The target is a GGDEF domain-containing protein from Cyanophyceae, possibly just one domain of it: MPNRTWFNQQLSLAIDQAEKNQGQLAVLFLDLDRFKTINDTLGHAIGDQVLQQATQRLQQIMNNQDLIARWGGDEFTLILTNLTTLTEVERLAQRLEAALKPPFLINYQELYVTSSIGIALYPRMAVI

The starting nanobody, numbered sequentially along its chain like the target, is: QVQLVESGGGLVQAGGSLRLACIASGRTSSVFTMAWFRQAPGKEREFVAAILLFIGRTYYGESVKGRFTISRDNAKNTVYLQMNRLKPEDTAVYFCAAFRGFVGENPSPSDFDFWGQGTQVTVSS

The predicted pose of the binder on its target:
């Protein structure tokens, strides 16, 4: 999984392309709620399996042109390009959250993990 | 080009409060992070606080957690630093910084693209 440095490099390239093409992009910050509690209670081996399964679910929703990186222990960042409306960004964010709602099955145990998504738009102008 | 102008510095007694403001202007459409750093004479710049403007996440240096609060007013392109329970050790020039990307905890000065000229904060005992 690509890291923070790779992500910011790709973001810089994407902003440059959007500026040249008068296009738009979105950045999503997705974090797993209470992930530290999972690690503290069930151990890091279980936490790592949650992250692996979460990654797989998110990638199945994303388009091939979209970029994903591991931002931190419980955080993912996405770059979405070739957007036509803010509504499309919001719908994708909802689909990503929904993909994480089913329990994670690990060692015959069902783990429920919720997520939170923040959205940043380029350009920062109001999007209708 | 992004220009940053700090204000709100001054002299205050220990235990007092100050509120700094940083106004961004110019090509701000791709600025996603703003931050405060500080530099005492003879020392390196120290991370104070950062905010991811649209996301709303905040990060704080260990020496200021619980005493300082960073906030934003996106309509005015302004970031604030509320400094409470000030100590003589908080005496420094406070710099506003901006980055066209995102940071995590304890970012380095080298992560930031644009800097203000700084505002002096002096905390007397």
């Amino acid at each position: 999984m690509p890291n923070r440095t790779w992500f910011n490099q790709q973001l810089s390239l994407a902003i440059d392309q959007a500026e040249k093409n008068q296009g738009q992009l979105a950045v999503l910050f997705l974090d797993l709620d209470r992930f530290k509690t999972i690690n503290d209670t069930l151990g890091h081996a279980i936490g790592d399996q949650v992250l692996q399964q979460a990654t797989q679910r998110l990638q199945q929703i994303m388009n091939n042109q979209d970029l994903i990186a591991r931002w931190g222990g419980d955080e993912f960042t996405l770059i979405l390009t070739n957007l036509t409306t803010l509504t499309e960004v919001e719908r994708l964010a909802q689909r990503l959250e929904a993909a994480l709602k089913p329990p994670f099955l690990i060692n015959y145990q069902e783990l429920y993990v919720t997520s939170s998504i923040g959205i940043a738009l380029y350009p920062r102008m109001a999007v209708i | 080009q992004v220009q940053l102008v700090e204000s709100g510095g001054g002299l205050v007694q220990a235990g007092g409060s100050l509120r700094l403001a940083c106004i961004a202007s110019g090509r701000t459409s791709s600025v996603f992070t703003m931050a405060w750093f500080r530099q005492a004479p003879g020392k390196e710049r120290e991370f104070v606080a950062a905010i991811l403007l649209f996301i709303g996440r905040t990060y704080y240096g260990e020496s200021v957690k619980g005493r300082f609060t960073i906030s934003r007013d996106n309509a005015k392109n302004t970031v604030y630093l509320q400094m409470n329970r000030l100590k003589p050790e908080d005496t420094a020039v406070y710099f506003c910084a901006a980055f066209r990307g995102f940071v995590g905890e304890n970012p380095s000065p080298s992560d930031f693209d644009f800097w203000g000229q700084g505002t002096q904060v002096t905390v007397s005992s």

Every structure and outcome here is a computed prediction, not a laboratory measurement.

What does Phe102→Met do in the nanobody's CDR3?

Result: The mutant underperforms the starting design in silico, so the start remains the reference. Phe102 lies against target Leu11, Val27, Phe29 and Trp71. Methionine keeps the last two and the backbone hydrogen bond to target Asn8, but trades Leu11 and Val27 for Phe7 and Thr77. Binder residues 32, 52 and 55 also lose some packing, so the flexible chain may support its surroundings less well than the ring.

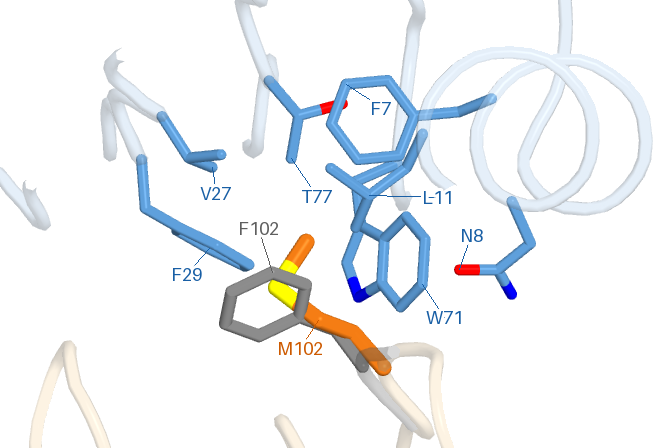
Phe102→Met beside target Phe7, Leu11, Val27, Phe29 and Trp71, with the old side chain gray, the new one orange and the target's residues blue. Each close-up shows one of several predicted models, with close polar atoms joined by dashes; the text follows the consensus of the predictions, so the two can differ.

How does Ile55→Phe fare in CDR2?

Result: It outperforms the reference in silico and takes its place. Isoleucine rests on target Phe29, Gly118, Ile119 and Ala120. Phenylalanine keeps all four and reaches Val27 and Leu28 too. The larger ring probably covers this hydrophobic strand surface more fully, outweighing a backbone hydrogen bond and some packing lost in CDR1.

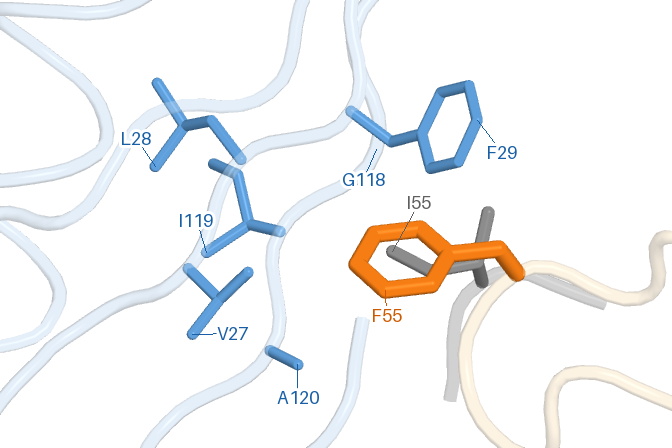
Ile55→Phe with target Val27 to Phe29 and Gly118 to Ala120.

What happens with Phe55→Ile/Tyr59→His, both in CDR2?

Result: The pair underperforms in silico. Ile55 gives up target Val27 and Leu28, while His59 loses the tyrosine's faint contact with target Trp71. The previous mutant already favors phenylalanine over isoleucine, but histidine's own effect is unknown.

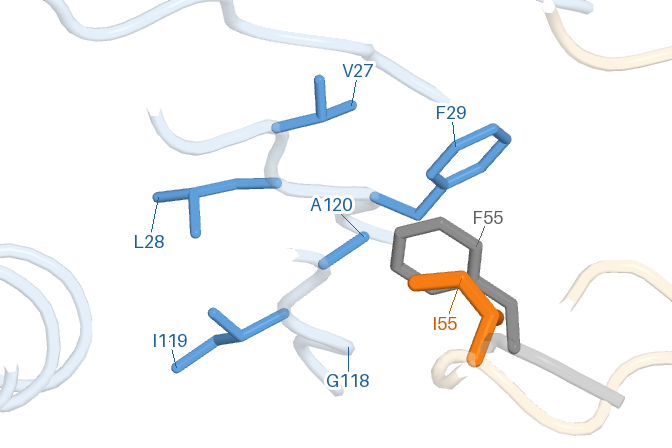
Phe55→Ile with target Val27 to Phe29 and Gly118 to Ala120.

How about Phe55→Val/Val103→Gly, in CDR2 and CDR3?

Result: This mutant underperforms by a wide margin in silico, with no reliable binding pose. Valine is probably too short to span the ring's patch, and glycine removes a side chain that grazes target Trp71. Either could contribute.

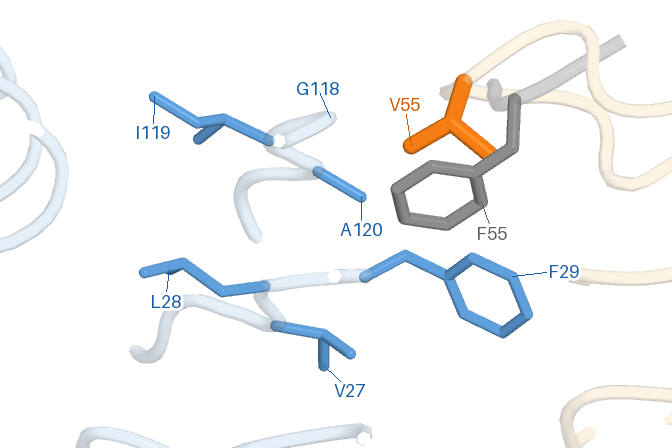
Phe55→Val with target Val27 to Phe29 and Gly118 to Ala120.

What does Phe32→Gln do in CDR1?

Result: In silico, it underperforms the reference. Phe32 nestles against target Leu11, Ile15 and Val27, whereas glutamine touches only Ile15, and binder Ser30 and Phe54 each lose a contact. A polar amide seems poorly suited to these nonpolar neighbors.

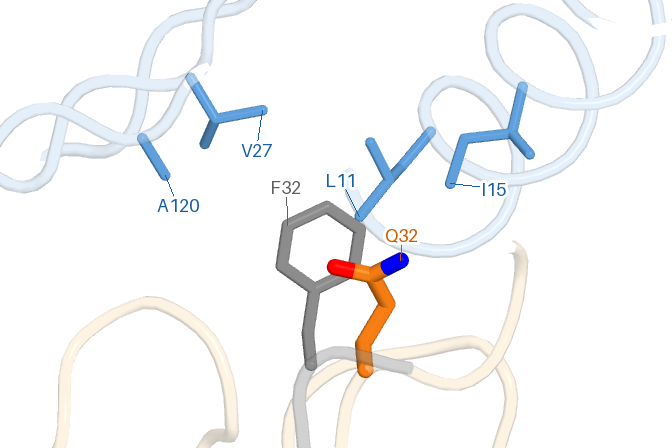
Phe32→Gln with target Leu11, Ile15, Val27 and Ala120.

How do the adjacent CDR2 replacements Phe54→Leu/Phe55→Val fare?

Result: They underperform heavily in silico, and the model cannot place the nanobody with confidence. In the reference, Phe54 leans on target Ala120 and Arg124 while Phe55 covers the strands. Shrinking both plausibly removes too much packing. Both mutants carrying Val55 lack a reliable pose, though neither tests it alone.

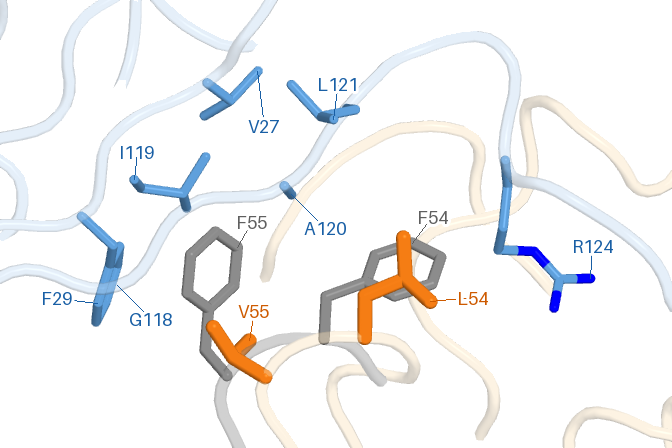
Phe54→Leu/Phe55→Val with target Val27, Phe29, Gly118 to Leu121 and Arg124.

What comes of Ser29→Lys in CDR1?

Result: The mutant outperforms in silico and becomes the reference, carrying Lys29 and Phe55. Serine sits against target Pro123, while lysine only brushes Tyr122 and Pro123. These contacts do not explain the gain.

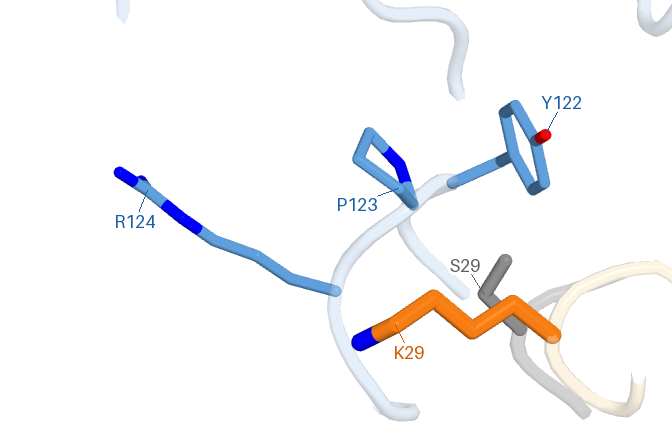
Ser29→Lys with target Tyr122, Pro123 and Arg124.

What about Ser30→Arg/Phe102→Met, in CDR1 and CDR3?

Result: Together they outperform the reference in silico, and both are carried forward. Ser30 touches only target Ile15. Arginine forms salt bridges with target Asp16 and Glu19, hydrogen bonds to Ser12 and its backbone, and packs along Ile15 and Tyr122. Binder Arg100, meanwhile, loses its own bridge to Asp16.

Met102 retains target Phe7, Phe29, Trp71 and the Asn8 hydrogen bond, but lacks the ring's contacts with Leu11, Val27 and Thr77. Since methionine alone underperformed in the starting design, arginine is the likelier source of the gain, though this mutant cannot separate them.

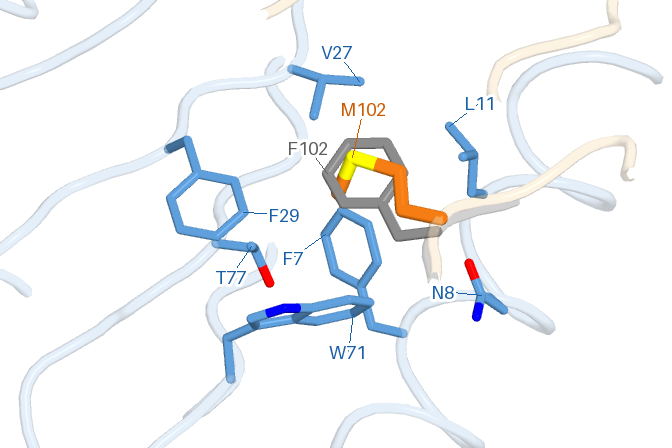
Phe102→Met with target Phe7, Asn8, Leu11, Val27, Phe29, Trp71 and Thr77.

How does Arg30→Asn/Phe54→Leu compare, in CDR1 and CDR2?

Result: It underperforms in silico. Short, neutral Asn30 loses arginine's salt bridges and hydrogen bonds, scarcely reaching target Ile15 and Tyr122. Leu54 keeps target Ala120 and exchanges Met125 for Val27. The lost polar network is a plausible cause, but leucine may share responsibility.

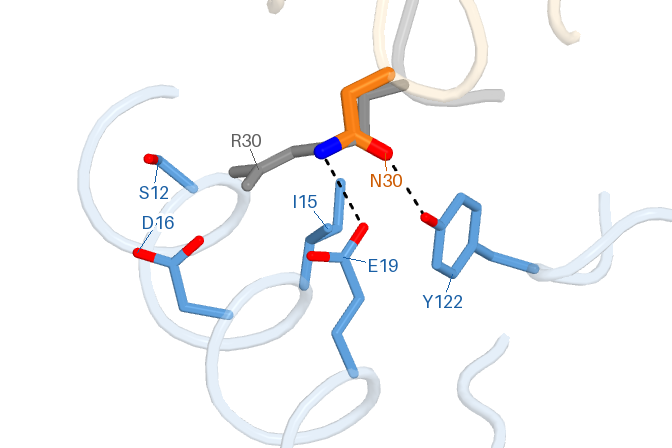
Arg30→Asn with target Ser12, Ile15, Asp16, Glu19 and Tyr122.

And Arg30→Gln on its own?

Result: Glutamine underperforms arginine in silico. It packs against target Ile15 and hydrogen bonds to Glu19, but forms no salt bridges and loses Ser12 and Tyr122. This single replacement suggests that the acidic face of the target's helix rewards arginine's reach and positive charge.

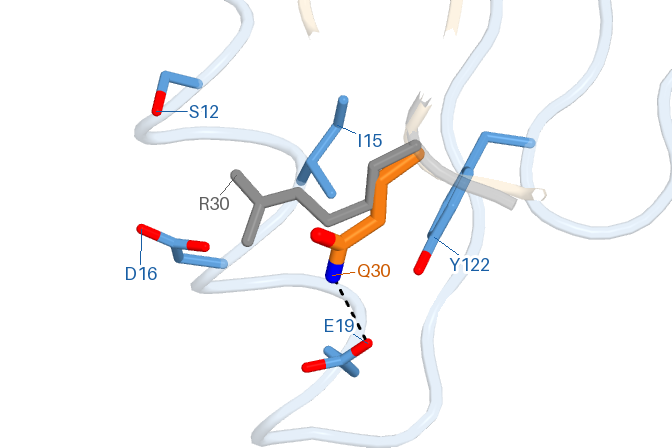
Arg30→Gln with target Ser12, Ile15, Asp16, Glu19 and Tyr122.

What does Gly104→Ala do in CDR3?

Result: The mutant performs about level with the reference in silico and is not kept. Glycine skims target Arg4 and Trp71, and alanine's methyl group settles against Arg4. There appears to be room for it, but little to gain.

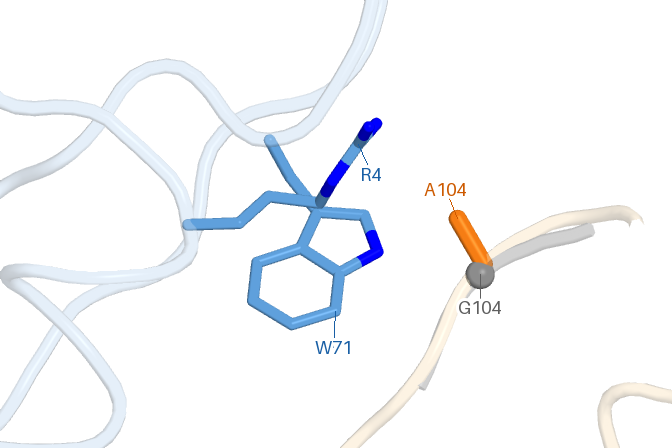
Gly104→Ala with target Arg4 and Trp71.

How does Phe55→Ile fare in the current reference?

Result: Here it underperforms sharply in silico. Of the ring's partners on the strands, isoleucine retains only target Phe29. Binder Arg30 also loses its contacts with target Tyr122 and the Ser12 backbone, suggesting that Phe55 helps seat the nanobody beyond its own patch.

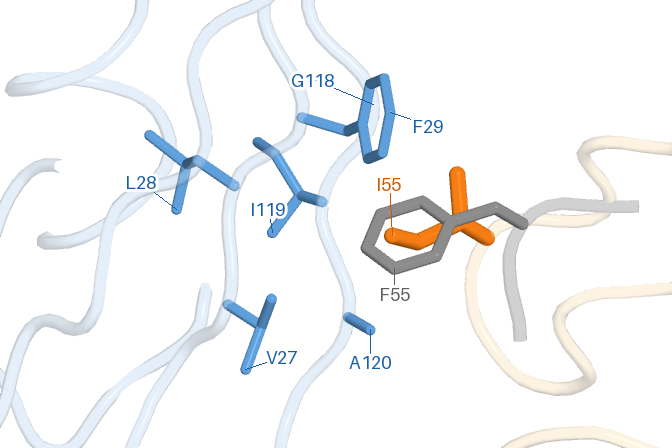
Phe55→Ile with target Val27 to Phe29 and Gly118 to Ala120.

What happens with Lys29→Tyr in CDR1?

Result: Tyrosine underperforms in silico. Where lysine hardly meets target Tyr122, the ring packs against Glu19, Tyr122 and Ala126 and hydrogen bonds to Glu19. However, binder Arg30 loses its Glu19 salt bridge and its Tyr122 contact. Tyrosine seems to compete for its neighbor's partners, so added contacts can carry a cost.

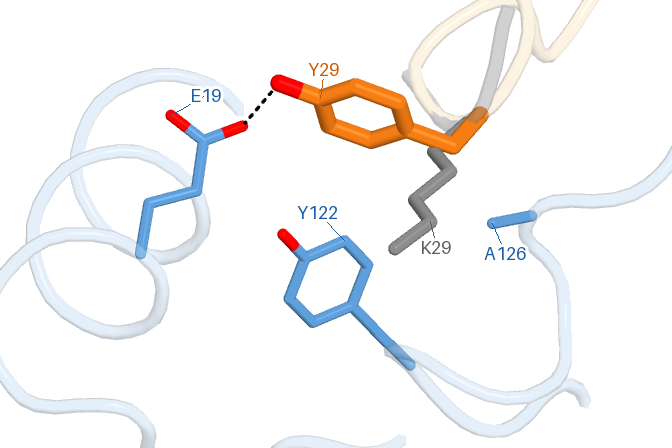
Lys29→Tyr with target Glu19, Tyr122 and Ala126.

What of Lys29→Ser/Phe55→Ile, which restores two starting residues?

Result: In silico, the combination underperforms by a large margin. Serine, like lysine, only grazes target Tyr122, while Ile55 again holds only target Phe29. Isoleucine alone produces a large drop in this reference, so it is probably enough to explain this one.

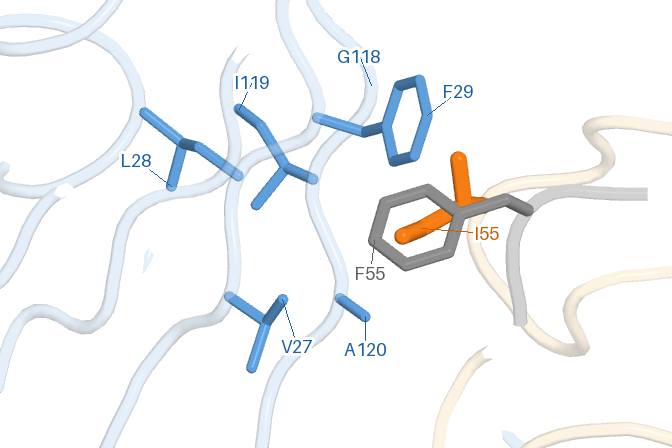
Phe55→Ile with target Val27 to Phe29 and Gly118 to Ala120.

How does Leu52→Phe/Phe99→Leu fare, in CDR2 and CDR3?

Result: It severely underperforms in silico and yields no dependable pose. In the reference, Leu52 touches target Phe29 and Phe99 rests on target Asn8. A ring at 52 might crowd the interface, or leucine at 99 might leave a gap, but the two effects cannot be told apart.

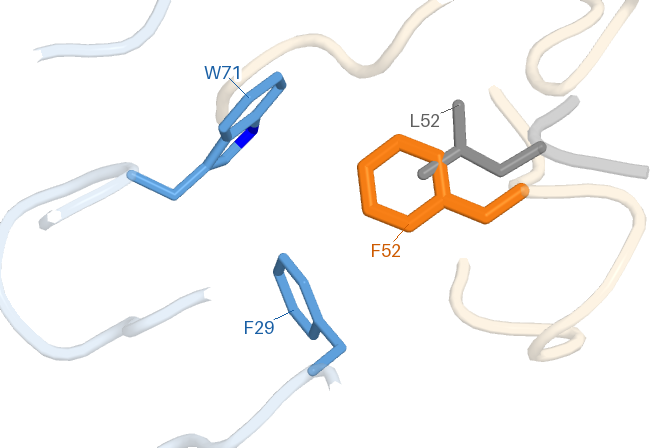
Leu52→Phe with target Phe29 and Trp71.

What does Arg57→Lys do in CDR2?

Result: Lysine roughly matches the reference in silico, and arginine stays. Both pack against target Phe29 and form a salt bridge with Glu75, but only arginine also pairs with Asp31. A long, positive side chain may be sufficient here, although no neutral one is tested.

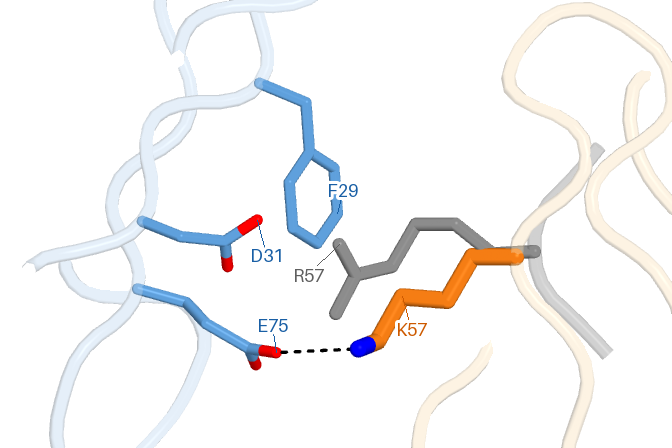
Arg57→Lys with target Phe29, Asp31 and Glu75.

What comes of Gly101→Tyr/Gly104→Thr in CDR3?

Result: The mutant underperforms greatly in silico, without a trustworthy pose. Gly101 lies just within reach of target Asn8 and Leu11, and Gly104 of Arg4 and Trp71. Bulkier residues could clash or restrict the loop's backbone. Alanine is tolerated at 104, but that does not reveal which replacement matters here.

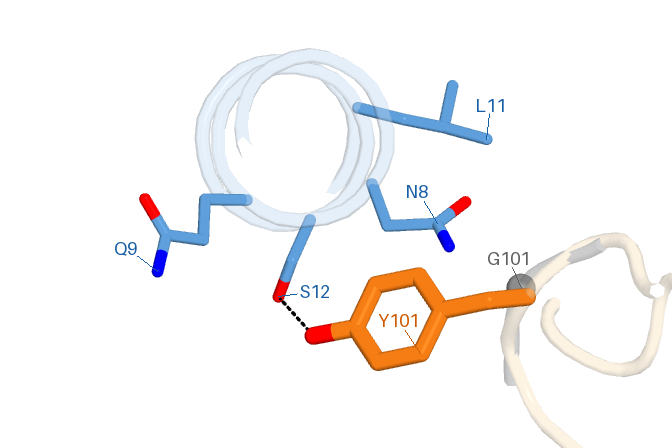
Gly101→Tyr with target Asn8, Gln9, Leu11 and Ser12.

The best design overall carries Ser29→Lys/Ser30→Arg/Ile55→Phe/Phe102→Met. It far outperforms the start in silico, and its interface is predicted with confidence.

Its sequence is: QVQLVESGGGLVQAGGSLRLACIASGRTKRVFTMAWFRQAPGKEREFVAAILLFFGRTYYGESVKGRFTISRDNAKNTVYLQMNRLKPEDTAVYFCAAFRGMVGENPSPSDFDFWGQGTQVTVSS

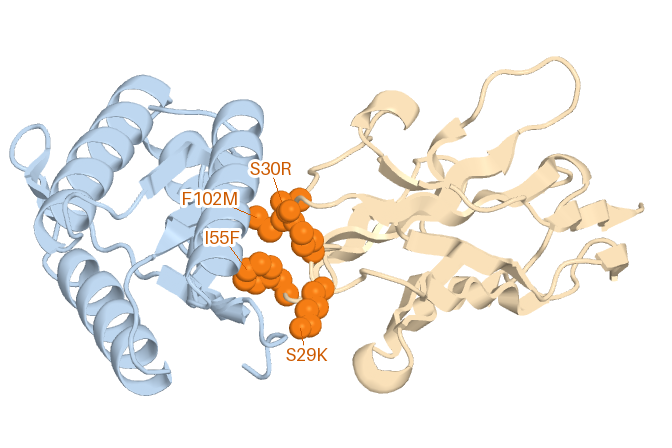
The final complex, with the target pale blue, the binder pale orange and the side chains that differ from the start as orange spheres.

The predictions favor a binder that covers this target's hydrophobic surface and pairs positive charges with the acidic residues beside it. The clearest preferences are phenylalanine at binder position 55, spanning target Val27 to Phe29 and Gly118 to Ala120, and arginine at 30, engaging target Ser12, Asp16 and Glu19. Binder position 32 favors phenylalanine over glutamine against target Leu11 and Ile15, while 57 accepts arginine or lysine near target Glu75. Position 102 places a hydrophobic side chain by target Phe29 and Trp71, though methionine is not shown to improve on phenylalanine. Lysine is favored at 29 for reasons the contacts leave unclear.

The predictions argue against smaller, branched residues at binder position 55, neutral amides at 30, and a tyrosine at 29 that intrudes on Arg30's partners. They also suggest caution in altering binder Leu52 and Phe99 or enlarging Gly101 and Gly104, although that evidence comes only from paired replacements.